# Reshaping a nanobody against a Sphingomonas BolA-family protein

The target is a BolA-family transcriptional regulator from Sphingomonas.

Target sequence: MPMEGDEIAALIRAGIPDAEVEMTDLAGDKDHWSARVTSASFAGMPRVRQHQAVYAALGGRMGGVLHALQLTTAIPK

Starting nanobody, numbered sequentially along the chain: QVQLVESGGGLVQAGGSLRLSCAASGSIESIILMGWYRQAPGKERELVAAIFTSGRPDYYADSVKGRFTISRDNAKNTVYLQMNSLKPEDTAVYYCAAAARSRTGFYWGQGTQVTVSS

The predicted pose of the binder on its target:
Amino acid sequence: MPMEGDEIAALIRAGIPDAEVEMTDLAGDKDHWSARVTSASFAGMPRVRQHQAVYAALGGRMGGVLHALQLTTAIPK
Amino acid sequence: QVQLVESGGGLVQAGGSLRLSCAASGSIESIILMGWYRQAPGKERELVAAIFTSGRPDYYADSVKGRFTISRDNAKNTVYLQMNSLKPEDTAVYYCAAAARSRTGFYWGQGTQVTVSS
């Protein structure tokens, strides 16, 4: 069963509670996603660590979502 | 807006059990995931267990797996954490939280103290 964008966003926020998450279904197929994740907790982190935090929040329970995820991380303001 | 109210915390001997409750109110139809977090003195708040309203598999931190069970009563919009085989290291303030349908919708309860004496 494919995950809804809201469910993916909820997982990310469960791991990064202060995050703002914007999900875009790139092809309308619930299989190819873009995520923009903004969090103050990313301050002082290299981009690699910021992405790792999002992937950790997603874990392995999302099946194939990671294979088709375009990820952007940002700090507020 | 979503309001969350925890109850069920208290003092218990090691090896004992407690059941925490979290009642949700307000825009509850927007809730996607509810979870329990804990924060011990001097430590960061950590996710302990989470449950999707859609029925996807529950999450448990490794430190509580096999001892804690999260469950949900849809009719009462209440989530429970059954804590068995409690250890002194489980001592913390436990917070209920909910992630809602929105870019930023994440809500916390007030917290309930759990103290496990040896």

All structures and binding effects here are predicted by computation rather than measured in a laboratory.

## Step 1: Positions 33, 52 and 105

The swaps are L to Q at position 33, F to I at 52 and G to R at 105. In CDR1, L33 rests on the target's A10. CDR2's F52 covers target M3, E7 and L11, and CDR3's G105 hydrogen-bonds through its backbone to target R13.

Per the model, these swaps probably impair recognition severely, so the starting design remains the parent sequence. No reliable pose emerges. A polar group against alanine, or an arginine beside R13, could be responsible.

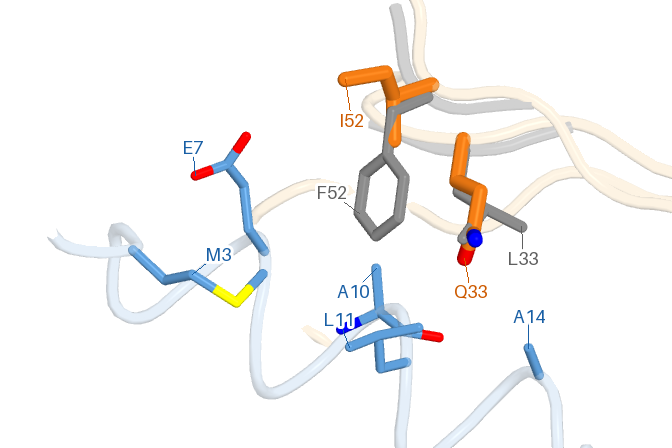
Swaps at 33 and 52 on the parent's pose near target E7, A10 and L11, with old side chains gray, new ones orange and target residues blue. Here and below, any dashes link polar atoms that lie close in one sampled model; some don't hold up in repeat predictions, and the text doesn't count them.

## Step 2: Positions 33, 99 and 101

This step makes L to I at position 33, A to G at 99 and R to K at 101. L33 and A99 both touch target A10, while R101 forms a salt bridge with target D6.

Following these swaps, predicted binding falls sharply, and they are dropped. The model cannot place the variant with confidence. Even conservative swaps alter shape and reach, which may matter against this helix.

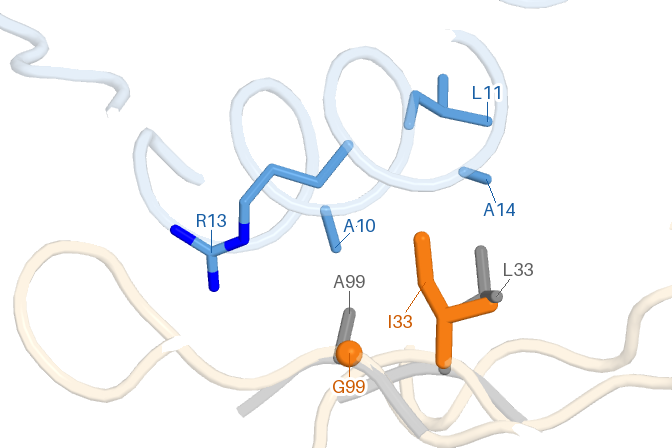
Swaps at 33 and 99, laid onto the parent's pose near target A10 and A14.

## Step 3: Positions 52, 57 and 99

Next come F to L at position 52, P to I at 57 and A to I at 99. F52 lies on target M3, E7 and L11, P57 has no stable contact, and A99 touches only target A10.

This variant is predicted to bind more tightly, and it becomes the parent sequence. L52 keeps E7, I57 reaches M3, and I99 spans A10, R13 and A14. The nanobody's L33 also gains target A14. Broader nonpolar coverage plausibly outweighs a few contacts lost elsewhere.

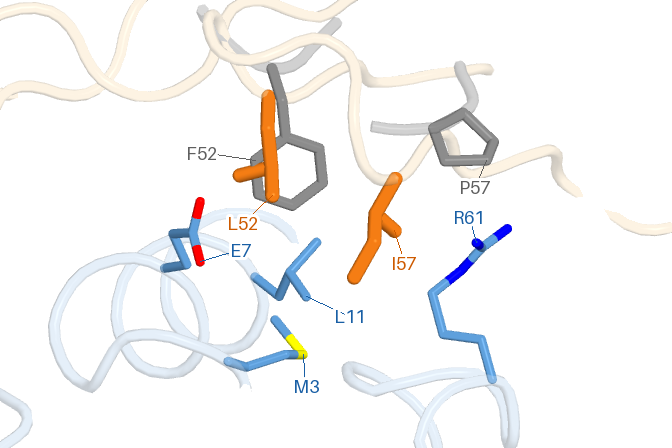
Swaps at 52 and 57 beside target M3, E7 and L11.

## Step 4: Positions 56 and 106

The swaps are R to F at position 56 and F to Y at 106. R56 pairs with target E7 and hydrogen-bonds to the backbone of target P2. F106 sits on the target's loop residue P17.

The variant's predicted affinity sinks below that of the parent sequence, which stays. F56 meets target M1. Y106 bonds to the backbone of target R13 and P17, while the nanobody's G105 loses its bond to R13. The new bonds may not repay those given up.

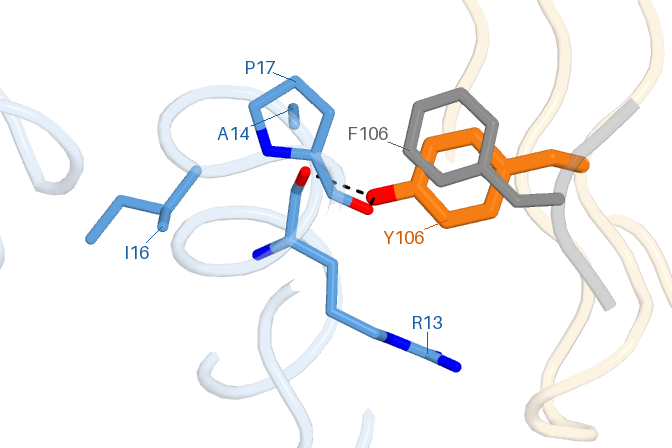
F to Y at position 106, near target R13 and P17.

## Step 5: Positions 32, 57 and 101

Here the swaps are I to E at position 32, I to V at 57 and R to G at 101. I32 lies against target D6 and E7, I57 touches target M3, and R101 pairs with D6.

If these swaps were made, binding would be expected to suffer badly, so none is kept. The pose becomes uncertain. Adding an acid beside two target acids while removing a positive partner likely creates repulsion.

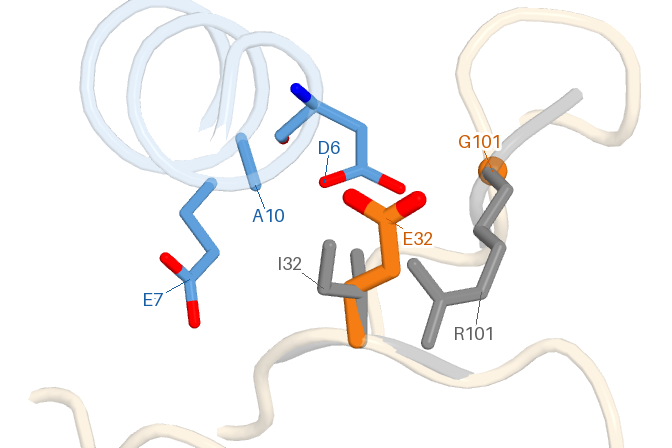
Swaps at 32 and 101 on the parent's pose, by target D6 and E7.

## Step 6: Positions 52, 56 and 101

This step makes L to N at position 52, R to N at 56 and R to N at 101. L52 and R56 both engage target E7, and R101 engages target D6.

The trio appears to impair binding greatly in the model and is discarded. No dependable pose is found. Short, neutral asparagines probably cannot replace a nonpolar contact and two salt bridges at once.

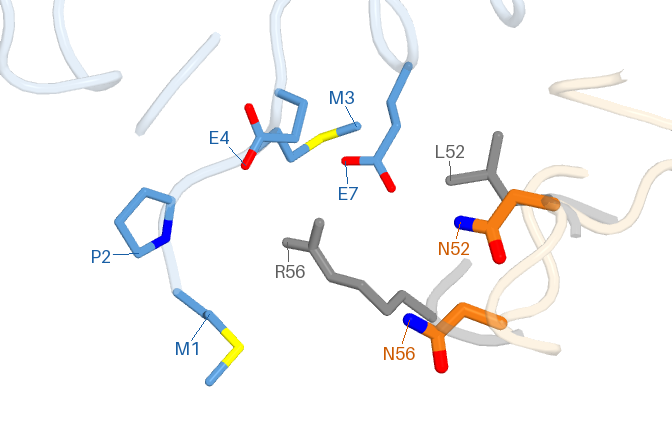
Swaps at 52 and 56 on the parent's pose, near target P2 and E7.

## Step 7: Positions 33, 58 and 59

The swaps are L to Y at position 33, D to M at 58 and Y to E at 59. L33 covers target A10, L11 and A14, D58 pairs with target R61, and Y59 touches target G59.

Per the model, recognition probably weakens, and the parent sequence stands. E59 takes over the salt bridge as M58 merely grazes R61. Y33 keeps only A14, and the nanobody's framework residues Y37 and L47 lose their hold on that alanine. The larger ring may crowd the helix.

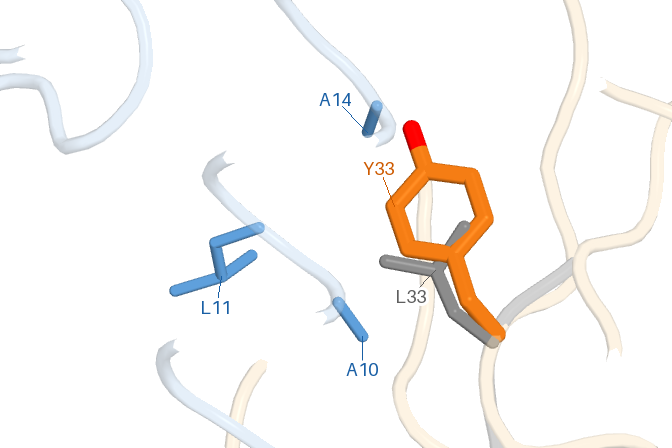
L to Y at position 33, facing target A10, L11 and A14.

## Step 8: Positions 58, 99 and 104

Next are D to W at position 58, I to Q at 99 and T to D at 104. D58 pairs with target R61, I99 spans target A10, R13 and A14, and T104 brushes R13.

Following these swaps, computed binding is reduced, so they are set aside. W58 reaches target M3, L11 and R61. Q99 bonds to the A10 backbone but leaves A14, and D104 finds no steady partner. The nanobody's L52 and R56 both lose target E7, suggesting that the new contacts displace useful ones.

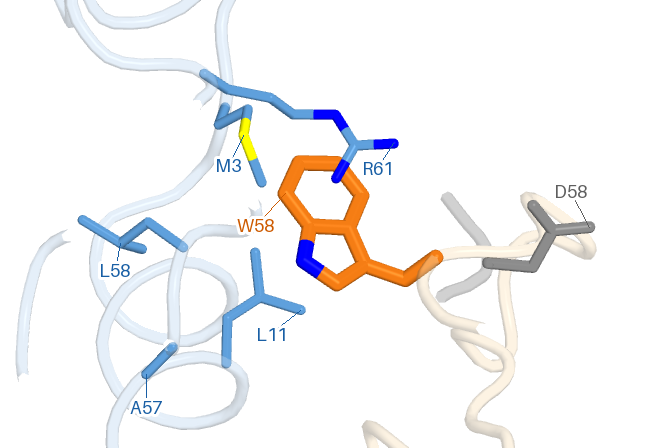
D to W at position 58, among target M3, L11 and R61.

## Step 9: Positions 56, 57 and 103

The swaps are R to G at position 56, I to E at 57 and R to E at 103. R56 holds target P2 and E7, I57 touches target M3, and R103 pairs with target E20.

This variant is expected to bind about as tightly as the parent sequence, which is retained. The backbone of E57 bonds to target R61, while G56 and E103 make only glancing contact. The contacts do not explain the tie, but both lost salt bridges seem dispensable here.

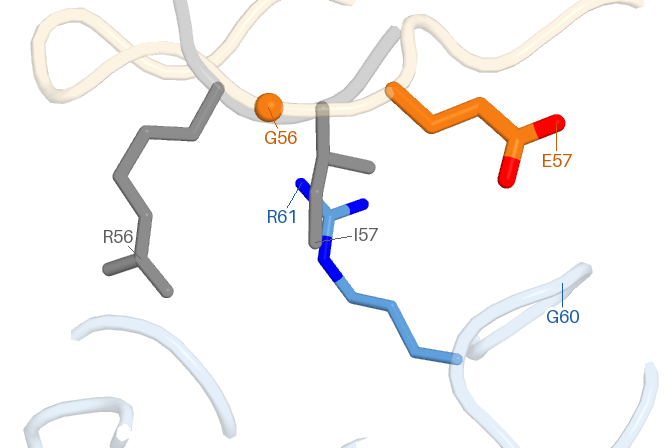
Swaps at 56 and 57 near target G60 and R61, with the parent laid onto the new pose.

## Step 10: Positions 52, 56 and 57

Three CDR2 residues change: L to K at position 52, R to H at 56 and I to Y at 57. The originals meet target P2, M3 and E7.

The variant's computed affinity drops far below that of the parent sequence, and it is rejected. Its placement is unreliable. Lysine could in principle pair with E7, but position 52 may need nonpolar packing more.

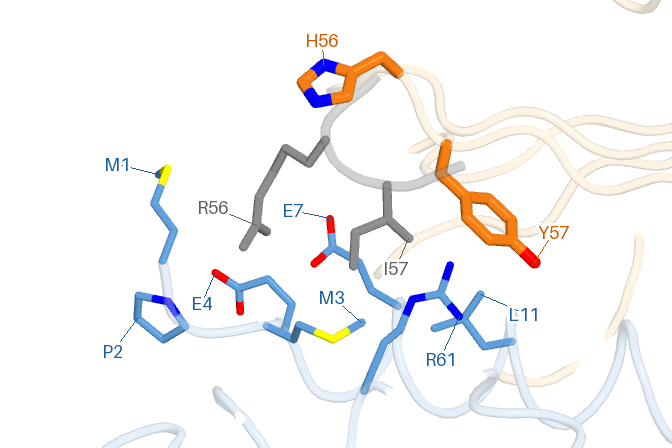
Swaps at 56 and 57 near target P2, M3 and E7.

## Step 11: Positions 54 and 59

The swaps are S to R at position 54 and Y to Q at 59. S54 hydrogen-bonds to target E7, and Y59 leans on target G59.

If both were made, binding would be expected to improve, and this variant becomes the parent sequence. R54 forms salt bridges with target E4 and E7. Q59 touches target L11 and bonds to the backbone of target A57. Charge matching and a well-placed amide may both contribute.

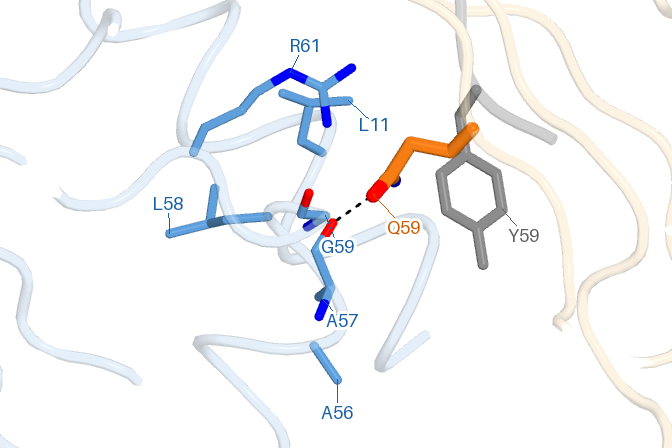
Y to Q at position 59, near target L11, A57 and G59.

## Step 12: Positions 54, 105 and 106

This step makes R to M at position 54, G to N at 105 and F to Y at 106. R54 pairs with target E4 and E7, G105 skims target R13, and F106 rests on target P17.

The set appears to weaken predicted binding greatly and is not adopted. M54 hardly reaches E7, N105 still only skims R13, and Y106 again bonds to the target backbone. Losing both salt bridges is a likely cost.

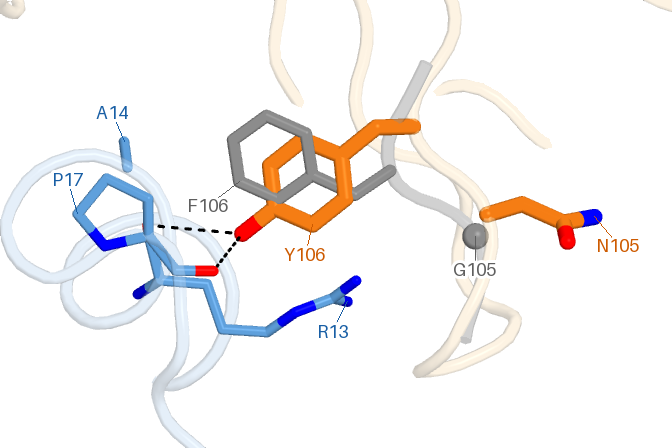
Swaps at 105 and 106 beside target R13 and P17.

## Step 13: Positions 58, 59 and 99

The swaps are D to T at position 58, Q to Y at 59 and I to D at 99. The backbone of D58 bonds to target R61, Q59 engages target L11 and A57, and I99 covers target A10, R13 and A14.

Per the model, recognition probably suffers, leaving the parent sequence unchanged. T58 has no lasting contact, Y59 returns to target G59, and D99 pairs with R13. That salt bridge may be a poor trade for the lost packing and hydrogen bonds.

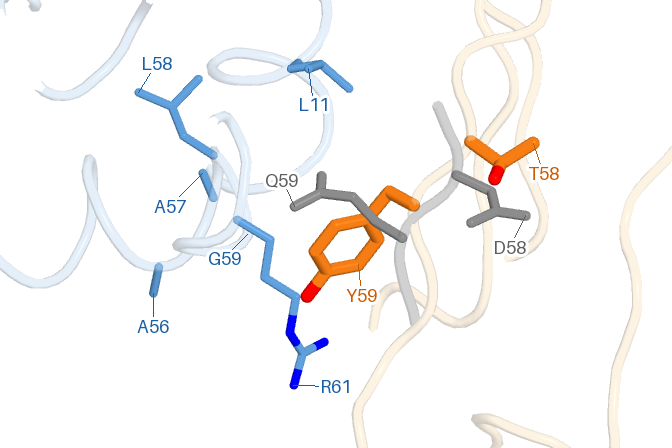
Swaps at 58 and 59 near target A57, G59 and R61.

## Step 14: Positions 58, 100 and 104

Here the swaps are D to T at position 58, A to Q at 100 and T to K at 104. D58 makes a backbone bond to target R61, while A100 and T104 scarcely touch target R13.

Following these swaps, predicted binding is enhanced, and all three enter the parent sequence. T58 keeps the bond to R61, Q100 adds a backbone bond to R13, and K104 stays peripheral. The nanobody's I32 and L47 regain target E7 and A14, respectively. The benefit may come from how the loops settle.

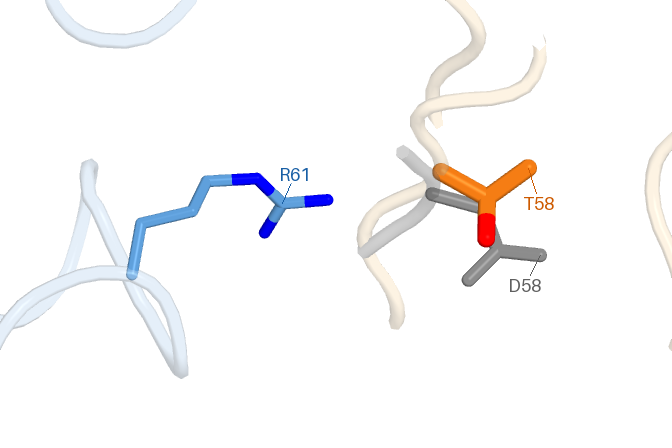
D to T at position 58, beside target R61.

## Step 15: Positions 33, 58 and 104

The swaps are L to Y at position 33, T to E at 58 and K to Y at 104. L33 covers target A10, L11 and A14, T58 bonds to target R61, and K104 brushes target R13.

This variant is predicted to bind far less tightly, so the parent sequence stays. Y33 misses L11, E58 only grazes R61, and Y104 adds little. The nanobody's L47 again loses A14, consistent with crowding by the ring at 33.

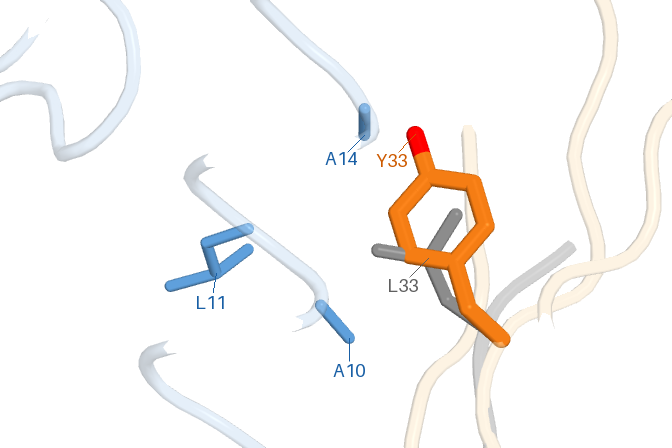
L to Y at position 33, against target A10, L11 and A14.

## Step 16: Positions 33, 58 and 106

Next come L to Y at position 33, T to N at 58 and F to M at 106. The originals contact the target's A10 to A14 stretch, R61 and P17, respectively.

The variant's modelled affinity falls well below that of the parent sequence, and it is discarded. N58 preserves the backbone bond, but Y33 misses A10 and M106 moves to A14. The nanobody's Y37 and L47 lose A14, and R54 loses target E7, though T53 picks it up. Tyrosine at 33 is again a suspect.

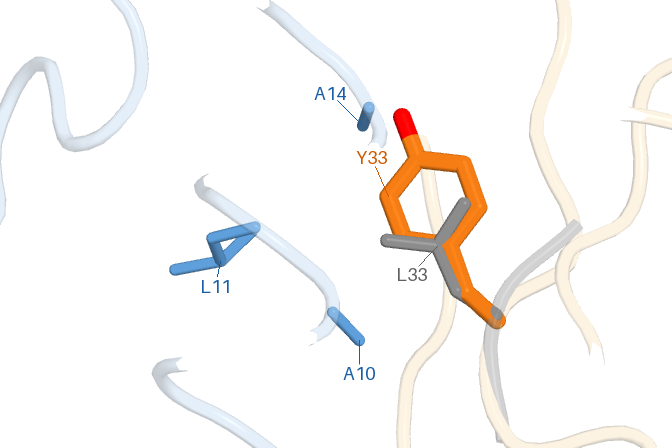
L to Y at position 33, shown with target A10, L11 and A14.

## Step 17: Positions 54 and 106

The swaps are R to Q at position 54 and F to W at 106. R54 pairs with target E7, and F106 lies on target P17.

If these swaps were made, binding would be expected to weaken, so neither is kept. Q54 hardly meets E7. W106 spreads over target R13, A14 and P17, while the nanobody's L47 and I99 lose A14 and Q100 loses its bond to R13. The lost charge, the added bulk or both may be responsible.

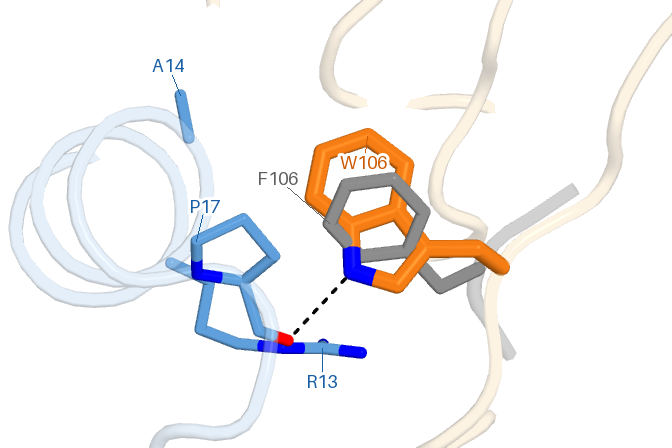
F to W at position 106, over target R13, A14 and P17.

## Step 18: Positions 33, 52 and 59

This step makes L to F at position 33, L to K at 52 and Q to L at 59. L33 covers target A10, L11 and A14, L52 touches target E7, and Q59 hydrogen-bonds to target A57 and R61.

These swaps appear to impair modelled binding severely and are dropped. No trustworthy pose results. Bulk at 33, charge at 52 and the loss of the amide at 59 could each contribute.

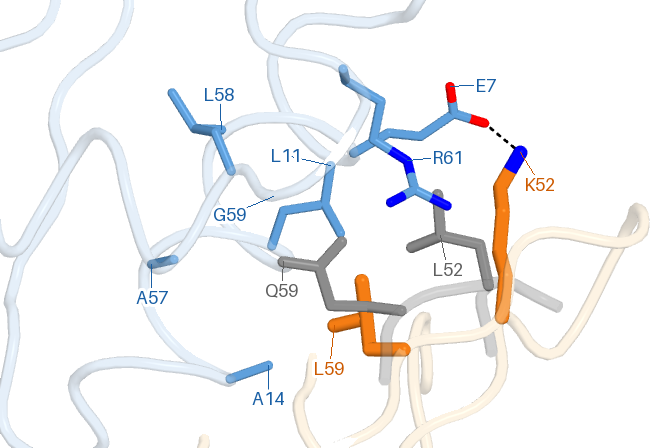
Swaps at 52 and 59 near target E7, A57 and R61.

## What this target wants from a binder

The best design carries the swaps from steps 3, 11 and 14. It is predicted to bind far better than the starting nanobody, with moderate confidence in its modelled interface.

Final sequence: QVQLVESGGGLVQAGGSLRLSCAASGSIESIILMGWYRQAPGKERELVAAILTRGRITQYADSVKGRFTISRDNAKNTVYLQMNSLKPEDTAVYYCAAIQRSRKGFYWGQGTQVTVSS

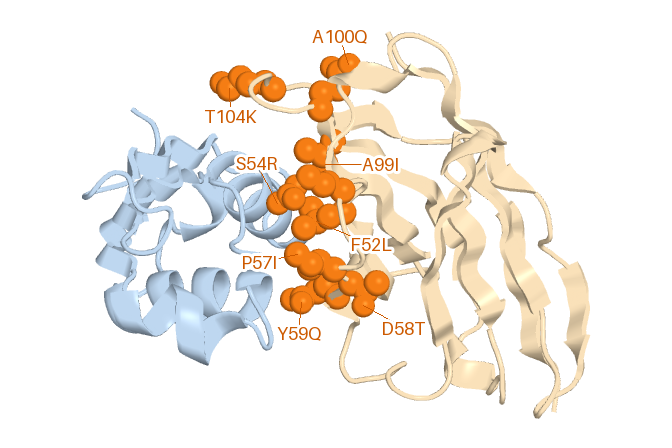
The final complex, with the target pale blue, the nanobody pale orange and changed side chains as orange spheres.

Because the swaps came in groups, each position's role is an inference. The predictions favor aliphatic side chains along the target helix from D6 to A14, supplied by the nanobody's I32, L33, L52 and I99. Framework residues Y37 and L47 also hold target A14, and F106 rests on target P17.

They also favor arginines at nanobody positions 54 and 101, facing target E7 and D6, whereas those at 56 and 103 seem less important. Glutamine suits position 59, where it bonds to target A57 and R61. The nanobody's backbone matters too, holding R61 from position 58 and target R13 from 100, 103 and 105.

The predictions argue against aromatic rings at 33, polar residues at 52 or 99, an acid at 32, and replacing R54, R101 or F106. Extra contacts from a large side chain seem to offer little when its neighbors lose theirs.